Client: Which two sequences are under discussion?

Consultant: The target is a GST C-terminal domain-containing protein from Pichia, possibly one domain of a longer chain; the binder is a 63-residue minibinder.

Target sequence: MTFGTLYYHPDYARSNWLVALGDYLGLTIEGKVAADSTEFPESFPLKRTPAFISSDGFKLTESLAIAFYIVNSSSKPEIAGKTVQEQANNWRWYSYLTSDMVNHVGSIYFAKTEEEKASAVETMNKNLEYIDNRLSDFKFLVGDTILVCDIFARSYFRMLQHFKVDFSNYKNIENYVSVVAKHPIFSETKHE

Starting binder: SDEEAAIIRGALLRFFRDQEDASEFMGITLDDIEKMDKDQLEQLFVETFGEDVLRKFLRSELQ

Folding the sequences together gives this model.
Amino acid sequence: MTFGTLYYHPDYARSNWLVALGDYLGLTIEGKVAADSTEFPESFPLKRTPAFISSDGFKLTESLAIAFYIVNSSSKPEIAGKTVQEQANNWRWYSYLTSDMVNHVGSIYFAKTEEEKASAVETMNKNLEYIDNRLSDFKFLVGDTILVCDIFARSYFRMLQHFKVDFSNYKNIENYVSVVAKHPIFSETKHE
Amino acid sequence: SDEEAAIIRGALLRFFRDQEDASEFMGITLDDIEKMDKDQLEQLFVETFGEDVLRKFLRSELQ
């Protein structure tokens, strides 16, 4: 019996990891490629992914909201933090990655002038330094346990590596990504 | 609009052609981008670069 259906674009790591999150948490989520699904635009007129429909018809959009719903529907909600403060930090870091940091690659690549490009690079480095400094004081973004925000952060940095963003000067980030990558959620079950 | 779709498609083709590792990672071929409709192109752009970048890019290209 499925918990619901997740619509995503093919192989886009920020969207399809939610199926793997469900699997890890004992919730079976059927993943469908949105472009291949004729029912997707009928249910989600804005045609944005990820989009989720529970087996009983609850519809939800926004990756943070979907992750929140999966976690708190599971028997292991502590993967997003045990205390209110841990939970707040978990979603603070998730939001920071999706709103403050998502624009770096595009801002650099589409810069029209060398001044614009330099400013975009400076902004990216400020944010990378902020995270690197956090990781000098904490093993993971919130504390000593891998949470949902860390799982998403690892996928985010892997995407940056494939976009040729060099963060090798940020040793805490490099070590962090390699440690989080060993979490069981990153098994080869993303397409199941 | 058709003009916006063509601008977005061109930008995505250029980026993924320049960034071969990114194309393989995302599982997106240049042929896929050629076949995408406007909504798919916008979604791919937003997920790759962010919505604020899309708005700024289109504003700049349409002037």
């Amino acid at each position: 019996m499925t918990f619901g259906t997740l619509y995503y674009h093919p192989d886009y790591a920020r969207s399809n990891w939610l199926v793997a999150l469900g699997d890890y948490l004992g919730l079976t989520i059927e993943g469908k490629v949105a472009a291949d699904s004729t029912e997707f635009p009928e249910s989600f007129p804005l045609k944005r992914t990820p989009a989720f429909i529970s087996s009983d018809g609850f519809k939800l959009t926004e990756s943070l909201a979907i992750a929140f719903y999966i976690v708190n529907s599971s028997s292991k909600p502590e993967i997003a933090g045990k205390t209110v403060q841990e939970q707040a930090n978990n979603w603070r870091w998730y939001s920071y990655l999706t709103s403050d940091m998502v624009n770096h690659v595009g801002s650099i690549y589409f810069a029209k002038t060398e001044e614009e490009k330099a400013s975009a690079v400076e902004t990216m480095n400020k944010n990378l330094e902020y995270i690197d400094n956090r990781l000098s004081d904490f093993k993971f973004l919130v504390g000593d346990t891998i949470l949902v925000c860390d799982i998403f952060a690892r996928s985010y940095f892997r995407m940056l590596q494939h976009f040729k963003v060099d963060f090798s000067n940020y040793k805490n980030i490099e070590n962090y990504v390699s440690v989080v990558a060993k979490h069981p959620i990153f098994s080869e079950t993303k397409h199941e | 609009s058709d003009e916006e779709a063509a601008i977005i498609r061109g930008a995505l083709l250029r980026f993924f052609r320049d960034q071969e590792d990114a194309s393989e990672f995302m599982g997106i071929t240049l042929d896929d981008i050629e076949k995408m409709d406007k909504d798919q192109l916008e979604q791919l752009f937003v997920e790759t670069f962010g919505e604020d970048v899309l708005r700024k890019f289109l504003r700049s290209e349409l002037q």

Client: Where does the binder sit, and how far can the answers be trusted?

Consultant: It covers target helices carrying Val105, Gly106, Tyr109, Phe110, Met159, His162 and Phe163, plus loops holding His9 to Arg14 and Lys47 to Thr49. The binder's Phe15, Phe25, Phe45 and Phe49 meet the greasy part, while its Asp39, Glu51 and Glu61 pair with target Lys47, Arg48 and Lys112. Every structure and every verdict on binding here is computed from a model, not measured.

Client: The first step is Ala22Gly/Gln43Lys/Glu47Ala. Ala22 is on helix 2, the other two on helix 4. What happens?

Consultant: The trio is predicted to weaken binding severely, so the start remains the reference. Before, Ala22 touches target Phe163 and shares a backbone hydrogen bond with His162, Gln43 hydrogen-bonds to Thr49, and Glu47 reaches Tyr12, Arg14 and Thr49. Afterwards the model can't place the binder with confidence, so there are no new contacts to read. Lys43 would bring positive charge near target Lys47 and Arg48, a plausible but unisolated problem.

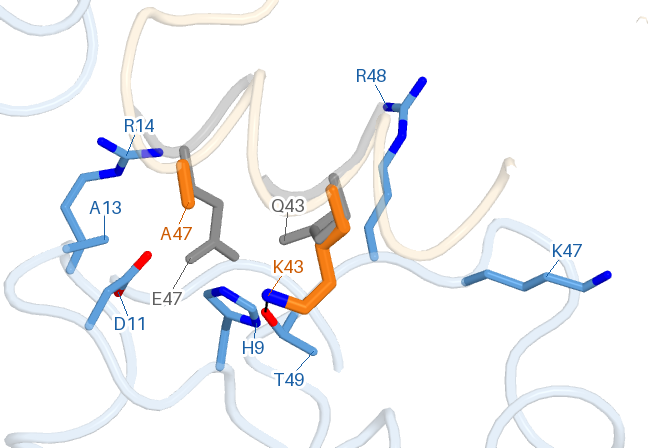
Gln43Lys and Glu47Ala, with old side chains gray, new ones orange, and target His9, Asp11, Ala13, Arg14, Lys47, Arg48 and Thr49 blue. These views use one predicted model apiece and draw its polar contacts as dashes; the text follows the consensus of the predictions, so the two can differ.

Client: From the same start, Asp21Glu/Phe57Leu/Ser60Glu changes one residue on helix 2 and two on helix 5. What does that do?

Consultant: It is predicted to bind more tightly, and all three substitutions enter the reference. Glu21 now lies against target Lys164, which Asp21 only grazes, and Glu60 lies against Lys112, though near the like-charged Glu116. Leu57 gives up Phe57's contact with Phe110. Added acid beside two lysines may help, but the step doesn't separate the three.

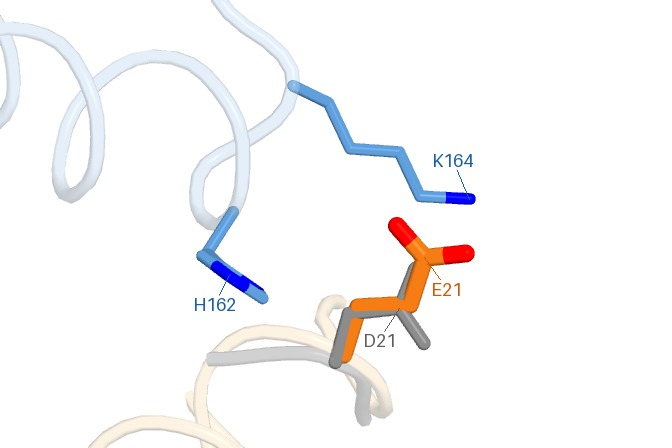
Asp21Glu beside target His162 and Lys164.

Client: Next is Met26Tyr/Ile28Gln, on helix 2 and the loop after it. How does it rank?

Consultant: It ranks lower, and the reference stands. Met26 rests on target Tyr12 and Phe163; Tyr26 keeps both and adds Asp11. Residue 28 has no steady target contact either way. Nearby, however, Ala22 loses Phe163 and Phe25 loses Met159. The bulkier ring may disturb its neighbors, though Ile28Gln can't be excluded.

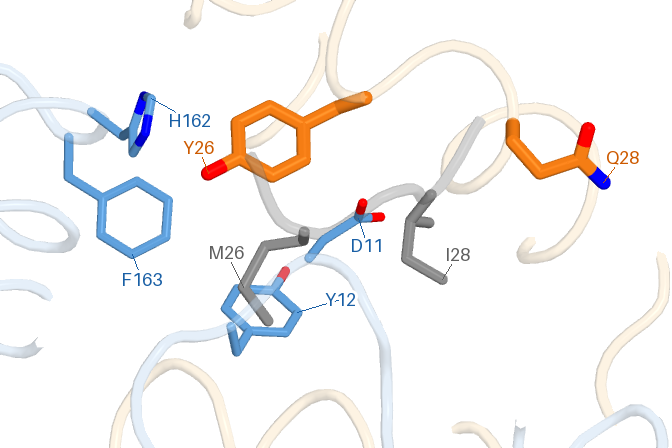
Met26Tyr and Ile28Gln, the old binder laid onto the new pose, with target Asp11, Tyr12, His162 and Phe163.

Client: Asp18Glu/Glu21Asp lengthens one acid on helix 1 and shortens another on helix 2. What is the effect?

Consultant: Binding is predicted to be about the same, so neither substitution is kept. Glu18 preserves the hydrogen bond to target Tyr109 and also packs against it. Asp21 retreats from Lys164 and just brushes His162. Both changes preserve charge, which may be why so little moves.

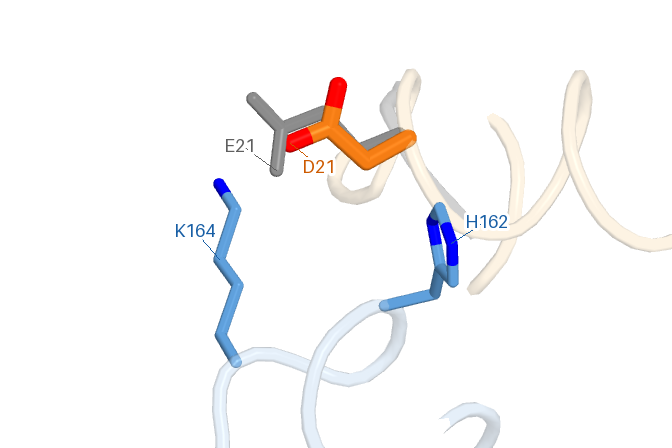
Glu21Asp beside target His162 and Lys164.

Client: What about Glu20Pro/Thr48Ala, at helix 2 and helix 4?

Consultant: The pair is predicted to strengthen binding, and both substitutions join the reference. Residue 20 has no steady target contact before or after, so the interface doesn't explain what proline contributes. Ala48 still rests on target Phe163, and dropping a hydroxyl beside that ring is a reasonable exchange. Glu47 also gains hydrogen bonds to the backbone of target Ala13 and Arg14.

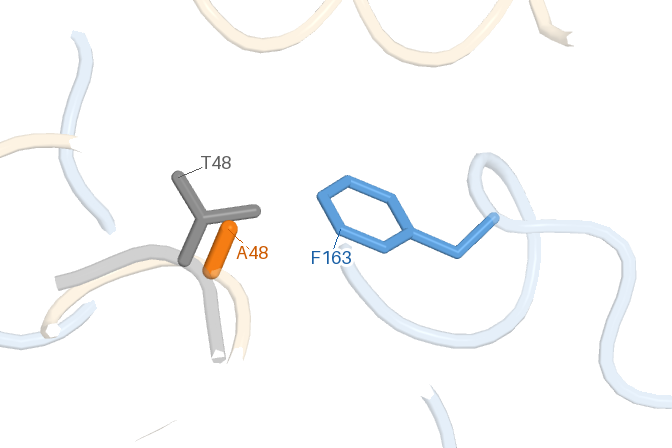
Thr48Ala beside target Phe163.

Client: On that reference, Ala22Ser/Glu51Asp/Glu60Tyr alters helix 2 and two sites on helix 5. Where does it land?

Consultant: This version is predicted to destabilize the complex, and the reference is unchanged. Ser22 still touches target Phe163, but a side-chain hydrogen bond to His162's backbone replaces the backbone-to-backbone one. Asp51 keeps the salt bridge with Arg48, and Tyr60 still covers Lys112. The binder's Lys56 loses its salt bridge with Glu116. That lost charge pair may matter, but no single substitution can be blamed.

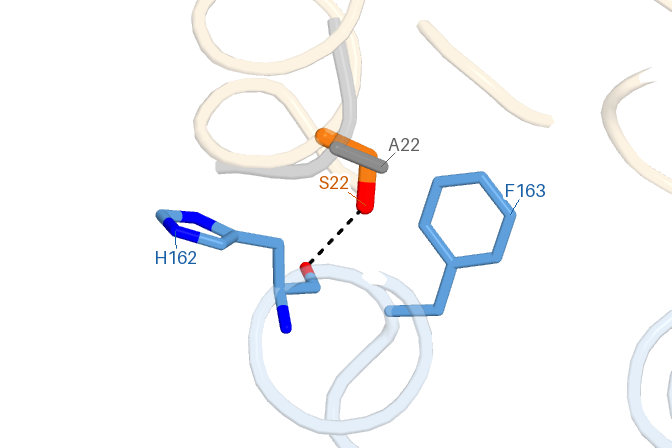
Ala22Ser beside target His162 and Phe163.

Client: Ala11Leu/Ala22Ile/Glu60Lys enlarges two alanines and reverses a charge. How does the prediction respond?

Consultant: It ranks far lower, leaving the reference in place. Leu11 stays on target Phe110, and Lys60 forms a salt bridge with Glu116 in place of Glu60's contact with Lys112. Ile22 packs on His162 and Phe163 but lacks Ala22's backbone hydrogen bond, and Phe25 loses Arg158. Extra bulk at 22 may cost more than its grease returns, though the three changes are entangled.

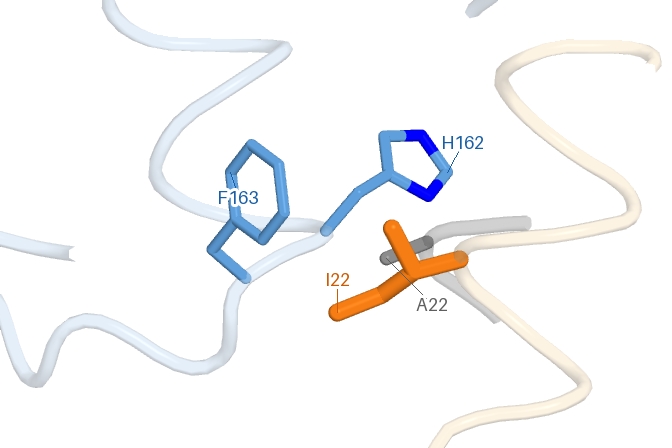
Ala22Ile beside target His162 and Phe163.

Client: Phe49Val/Lys56Leu trims an aromatic on helix 4 and removes a charge on helix 5. What follows?

Consultant: Binding is predicted to weaken greatly, and neither substitution is retained. Val49 still meets target Gly106 and Phe110 but no longer Val105, while Leu56 has no steady contact where Lys56 paired with Glu116. Glu42's salt bridge with Arg48 and Glu47's bonds to the backbone of Ala13 and Arg14 vanish too. Less aromatic surface and a missing charge pair are both likely costs.

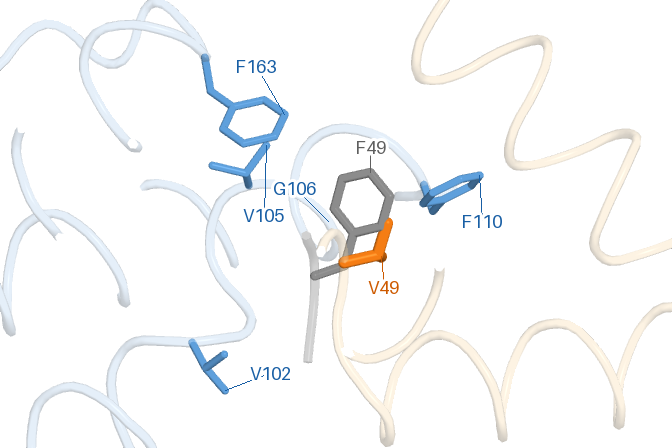
Phe49Val among target Val102, Val105, Gly106, Phe110 and Phe163.

Client: The next step is Arg14Trp/Ala22Leu/Asp52Thr, on helices 1, 2 and 5. Does the reference change?

Consultant: No; the triple is predicted to bind much more weakly. The binder's Arg14 offers a backbone hydrogen bond to target Tyr109, whereas Trp14 packs on Phe110 instead. Leu22 covers His162 and Phe163 without the former backbone bond, and Thr52 gains a backbone bond to Asn103. Asp18 loses its bond to Tyr109. New greasy contacts seem not to repay the lost polar ones, whichever substitution is responsible.

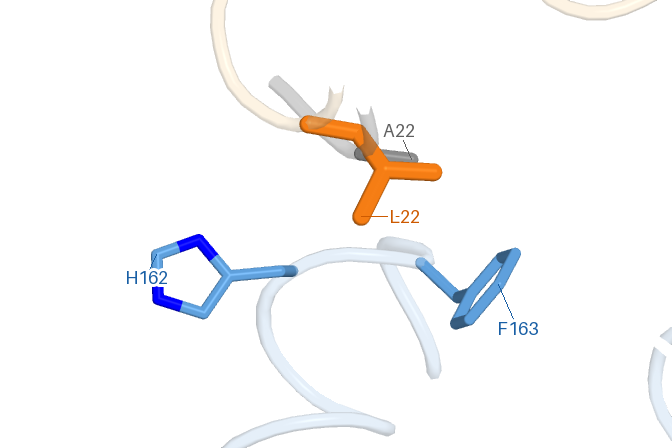
Ala22Leu beside target His162 and Phe163.

Client: Asp18Glu returns, now as Asp18Glu/Gln43Glu, with the second change on helix 4. What is its standing?

Consultant: It ranks level with the reference, which is kept as it was. Glu18 repeats Asp18's packing and hydrogen bond at target Tyr109. Glu43 keeps Tyr12, Arg48 and the Thr49 hydrogen bonds, and adds His9. An acid is plausible beside basic Arg48, but it brings no visible gain.

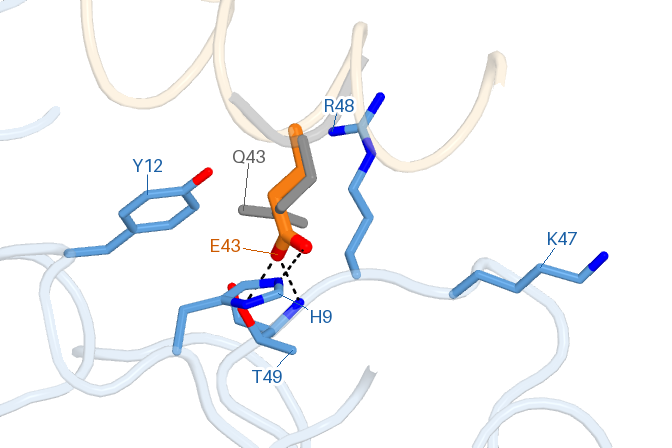
Gln43Glu among target His9, Tyr12, Lys47, Arg48 and Thr49.

Client: Glu21Trp/Phe45Leu puts a large aromatic on helix 2 and takes one off helix 4. What then?

Consultant: The complex is predicted to be strongly destabilized, so the reference holds. Glu21 has a salt bridge with target Lys164; Trp21 instead packs on Met159, His162 and Phe163 and bonds to His162's backbone. Leu45 loses Phe45's hold on Phe110. The whole pose shifts, and Phe15 and Ala22 both leave Phe163. Trading charge for bulk near Lys164 may contribute, but so may the missing phenylalanine.

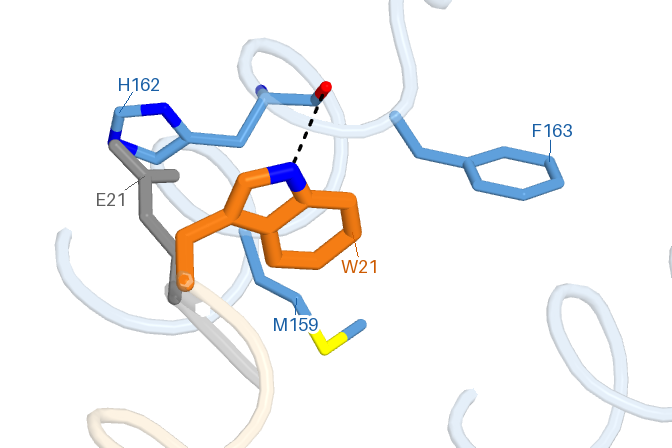
Glu21Trp, the old binder laid onto the new pose, with target Met159, His162 and Phe163.

Client: Consider Phe15Leu/Val46Asp/Val53Tyr, on helices 1, 4 and 5. What is predicted?

Consultant: A large loss of binding is predicted, and none of the three is adopted. Leu15 keeps target Tyr109 and Phe163 but drops Val105. Asp46 gains a salt bridge with Arg48, and Tyr53 exchanges Asn103 for Ser107 while staying on Gly106. One new charge pair evidently doesn't offset the rest; the smaller, non-aromatic residue 15 is one likely cost.

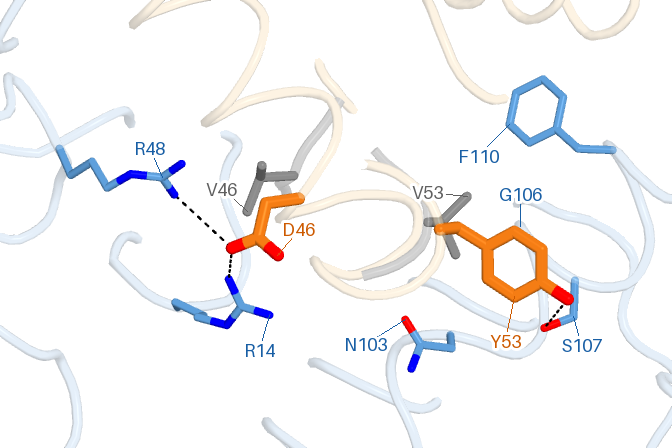
Val53Tyr and Val46Asp among target Arg14, Arg48, Asn103, Gly106, Ser107 and Phe110.

Client: Phe25Leu/Ala48Glu changes helix 2 and helix 4 together. How does it fare?

Consultant: Much worse: it is predicted to bind far more weakly, and the reference persists. Phe25 spans target Arg158, Met159 and His162, but Leu25 reaches only His162. Glu48 swaps Ala48's contact with Phe163 for a salt bridge to Arg14. Met26 also leaves Phe163, and Glu42 loses Arg48. Shrinking greasy contact on both helices is a fair explanation, without dividing the blame.

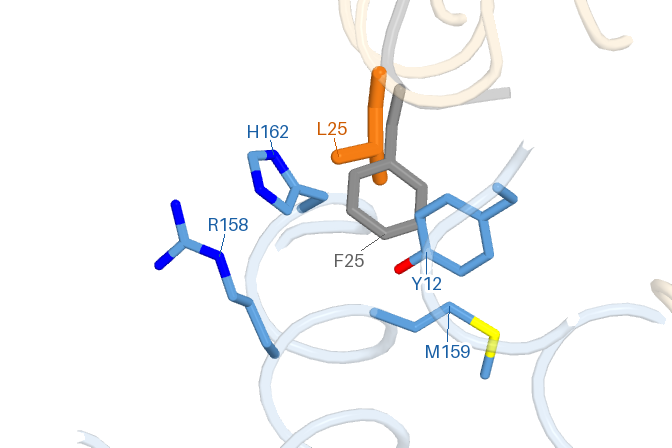
Phe25Leu among target Tyr12, Arg158, Met159 and His162.

Client: Ala11Gly/Glu21Asp/Val46Ile makes three small changes on helices 1, 2 and 4. Where does that rank?

Consultant: It ranks about equal to the reference, so nothing is carried forward. Gly11 only grazes target Phe110, where Ala11 packs. Asp21 maintains both the contact and the salt bridge with Lys164, and Ile46 settles on Arg48. The kept charge at 21 fits the flat result, though small gains and losses could be canceling.

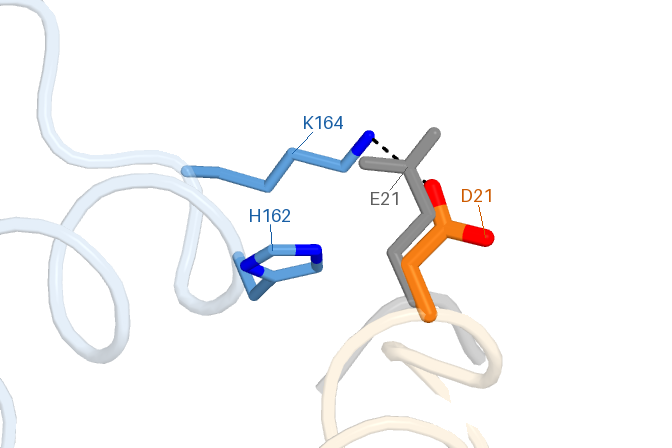
Glu21Asp beside target His162 and Lys164.

Client: Glu47Asn/Ala48Val alters neighbors on helix 4. What is the result?

Consultant: The pair is predicted to weaken binding, and the reference remains. Glu47 has a salt bridge with target Arg14 and side-chain bonds to the backbone of Ala13 and Arg14. Asn47 still packs on Tyr12 and bonds to Thr49, but being neutral, it can't make that salt bridge. Val48 stays on Phe163. The lost charge is the likelier cause, not a proven one.

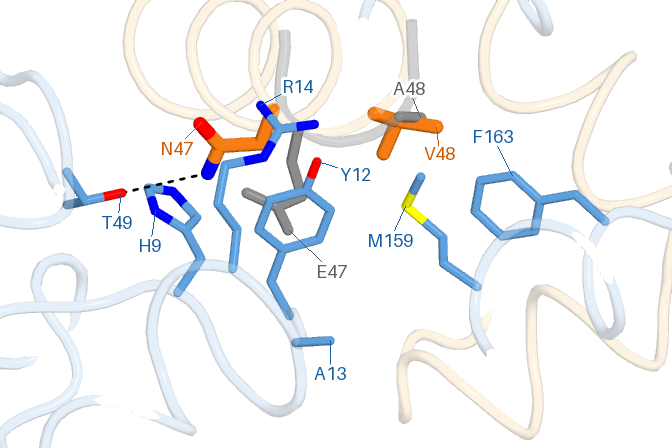
Glu47Asn and Ala48Val among target His9, Tyr12, Ala13, Arg14, Thr49, Met159 and Phe163.

Client: Gln19Val/Ala22Tyr touches the loop before helix 2 and the helix itself. What comes of it?

Consultant: It ranks far lower, and the reference is untouched. Gln19 barely meets target Phe163 and Lys164; Val19 packs on Phe163. Tyr22 spreads over Met159, His162 and Phe163 but lacks Ala22's backbone hydrogen bond. Met26 leaves Phe163, and Glu42 loses its salt bridge with Arg48. A large ring at 22 may crowd the site, though Val19 shares the step.

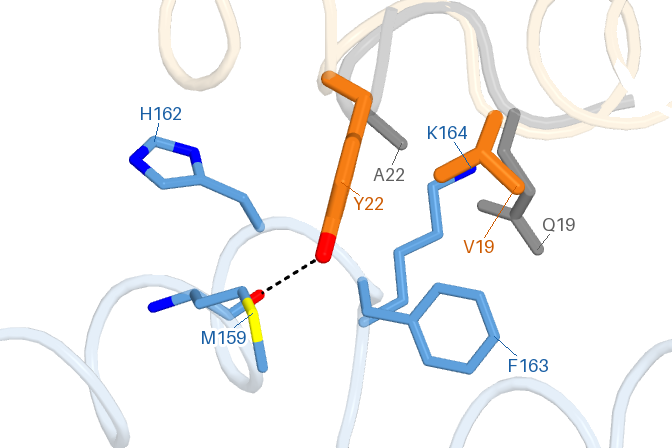
Ala22Tyr and Gln19Val among target Met159, His162, Phe163 and Lys164.

Client: And Gln19Tyr/Gln43Asn, in that same loop and on helix 4?

Consultant: This step is predicted to strengthen binding, and both substitutions are carried into the reference. Tyr19 packs on target Tyr109 and Lys164, where Gln19 makes only marginal contact. Asn43 gives up Tyr12 but keeps Arg48 and its hydrogen bonds to Thr49. The new aromatic contact is the plainest explanation, though the two changes aren't tested apart.

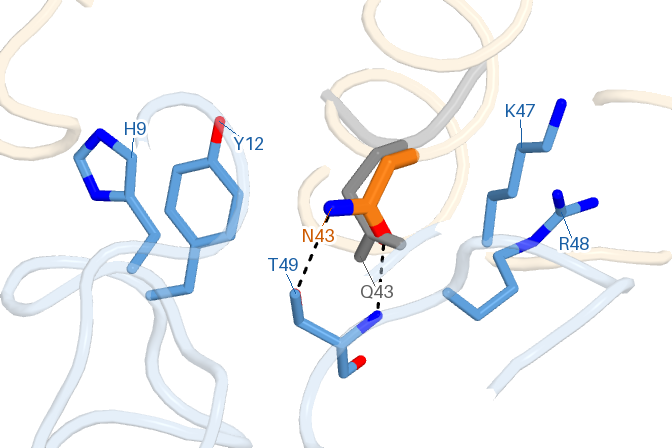
Gln43Asn among target His9, Tyr12, Lys47, Arg48 and Thr49.

Client: Which design is best overall?

Consultant: The one just reached, the last step tried. It combines Gln19Tyr, Glu20Pro, Asp21Glu, Gln43Asn, Thr48Ala, Phe57Leu and Ser60Glu, and is predicted to bind much more tightly than the start.

Final binder: SDEEAAIIRGALLRFFRDYPEASEFMGITLDDIEKMDKDQLENLFVEAFGEDVLRKLLREELQ

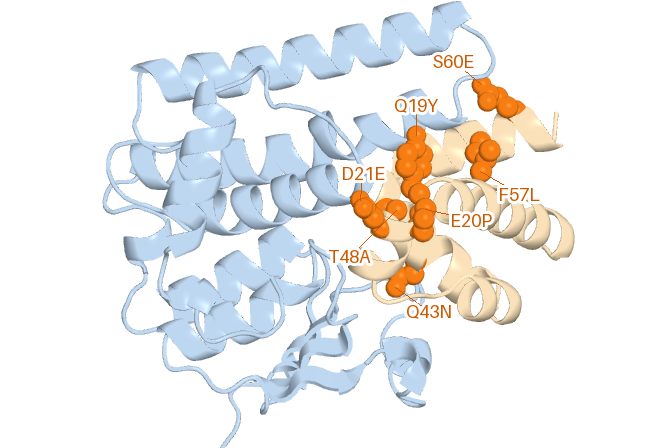
The whole final complex, target pale blue and binder pale orange, with side chains that differ from the start as orange spheres.

Client: What, then, does this target want from a binder?

Consultant: The predictions favor phenylalanines at binder positions 15, 25, 45 and 49 against the target's greasy helices; each step that shrinks one ranks far lower, always with another substitution alongside. They also favor Ala22. Gly, Ser, Ile, Leu and Tyr there all sit in losing steps, and wherever the pose is readable, the backbone bond to His162 is gone.

Around that core, acids suit the target's basic residues. Glu47 serves Arg14, and both steps replacing it lose. Glu42 and Glu51 face Arg48, Asp39 faces Lys47, and Glu61 faces Lys112. At 18 and 21, Asp and Glu appear interchangeable. Lys56 answers the target's acidic Glu116.

Position 43 accepts Gln, Glu or Asn near Thr49, while Lys appears only in a failed step. Tyr19 and a small Ala48 look favorable, each known only from a combined step. What to avoid is trading aromatic surface for smaller side chains, adding bulk at 22, or giving up the charge at 47 for a new contact elsewhere.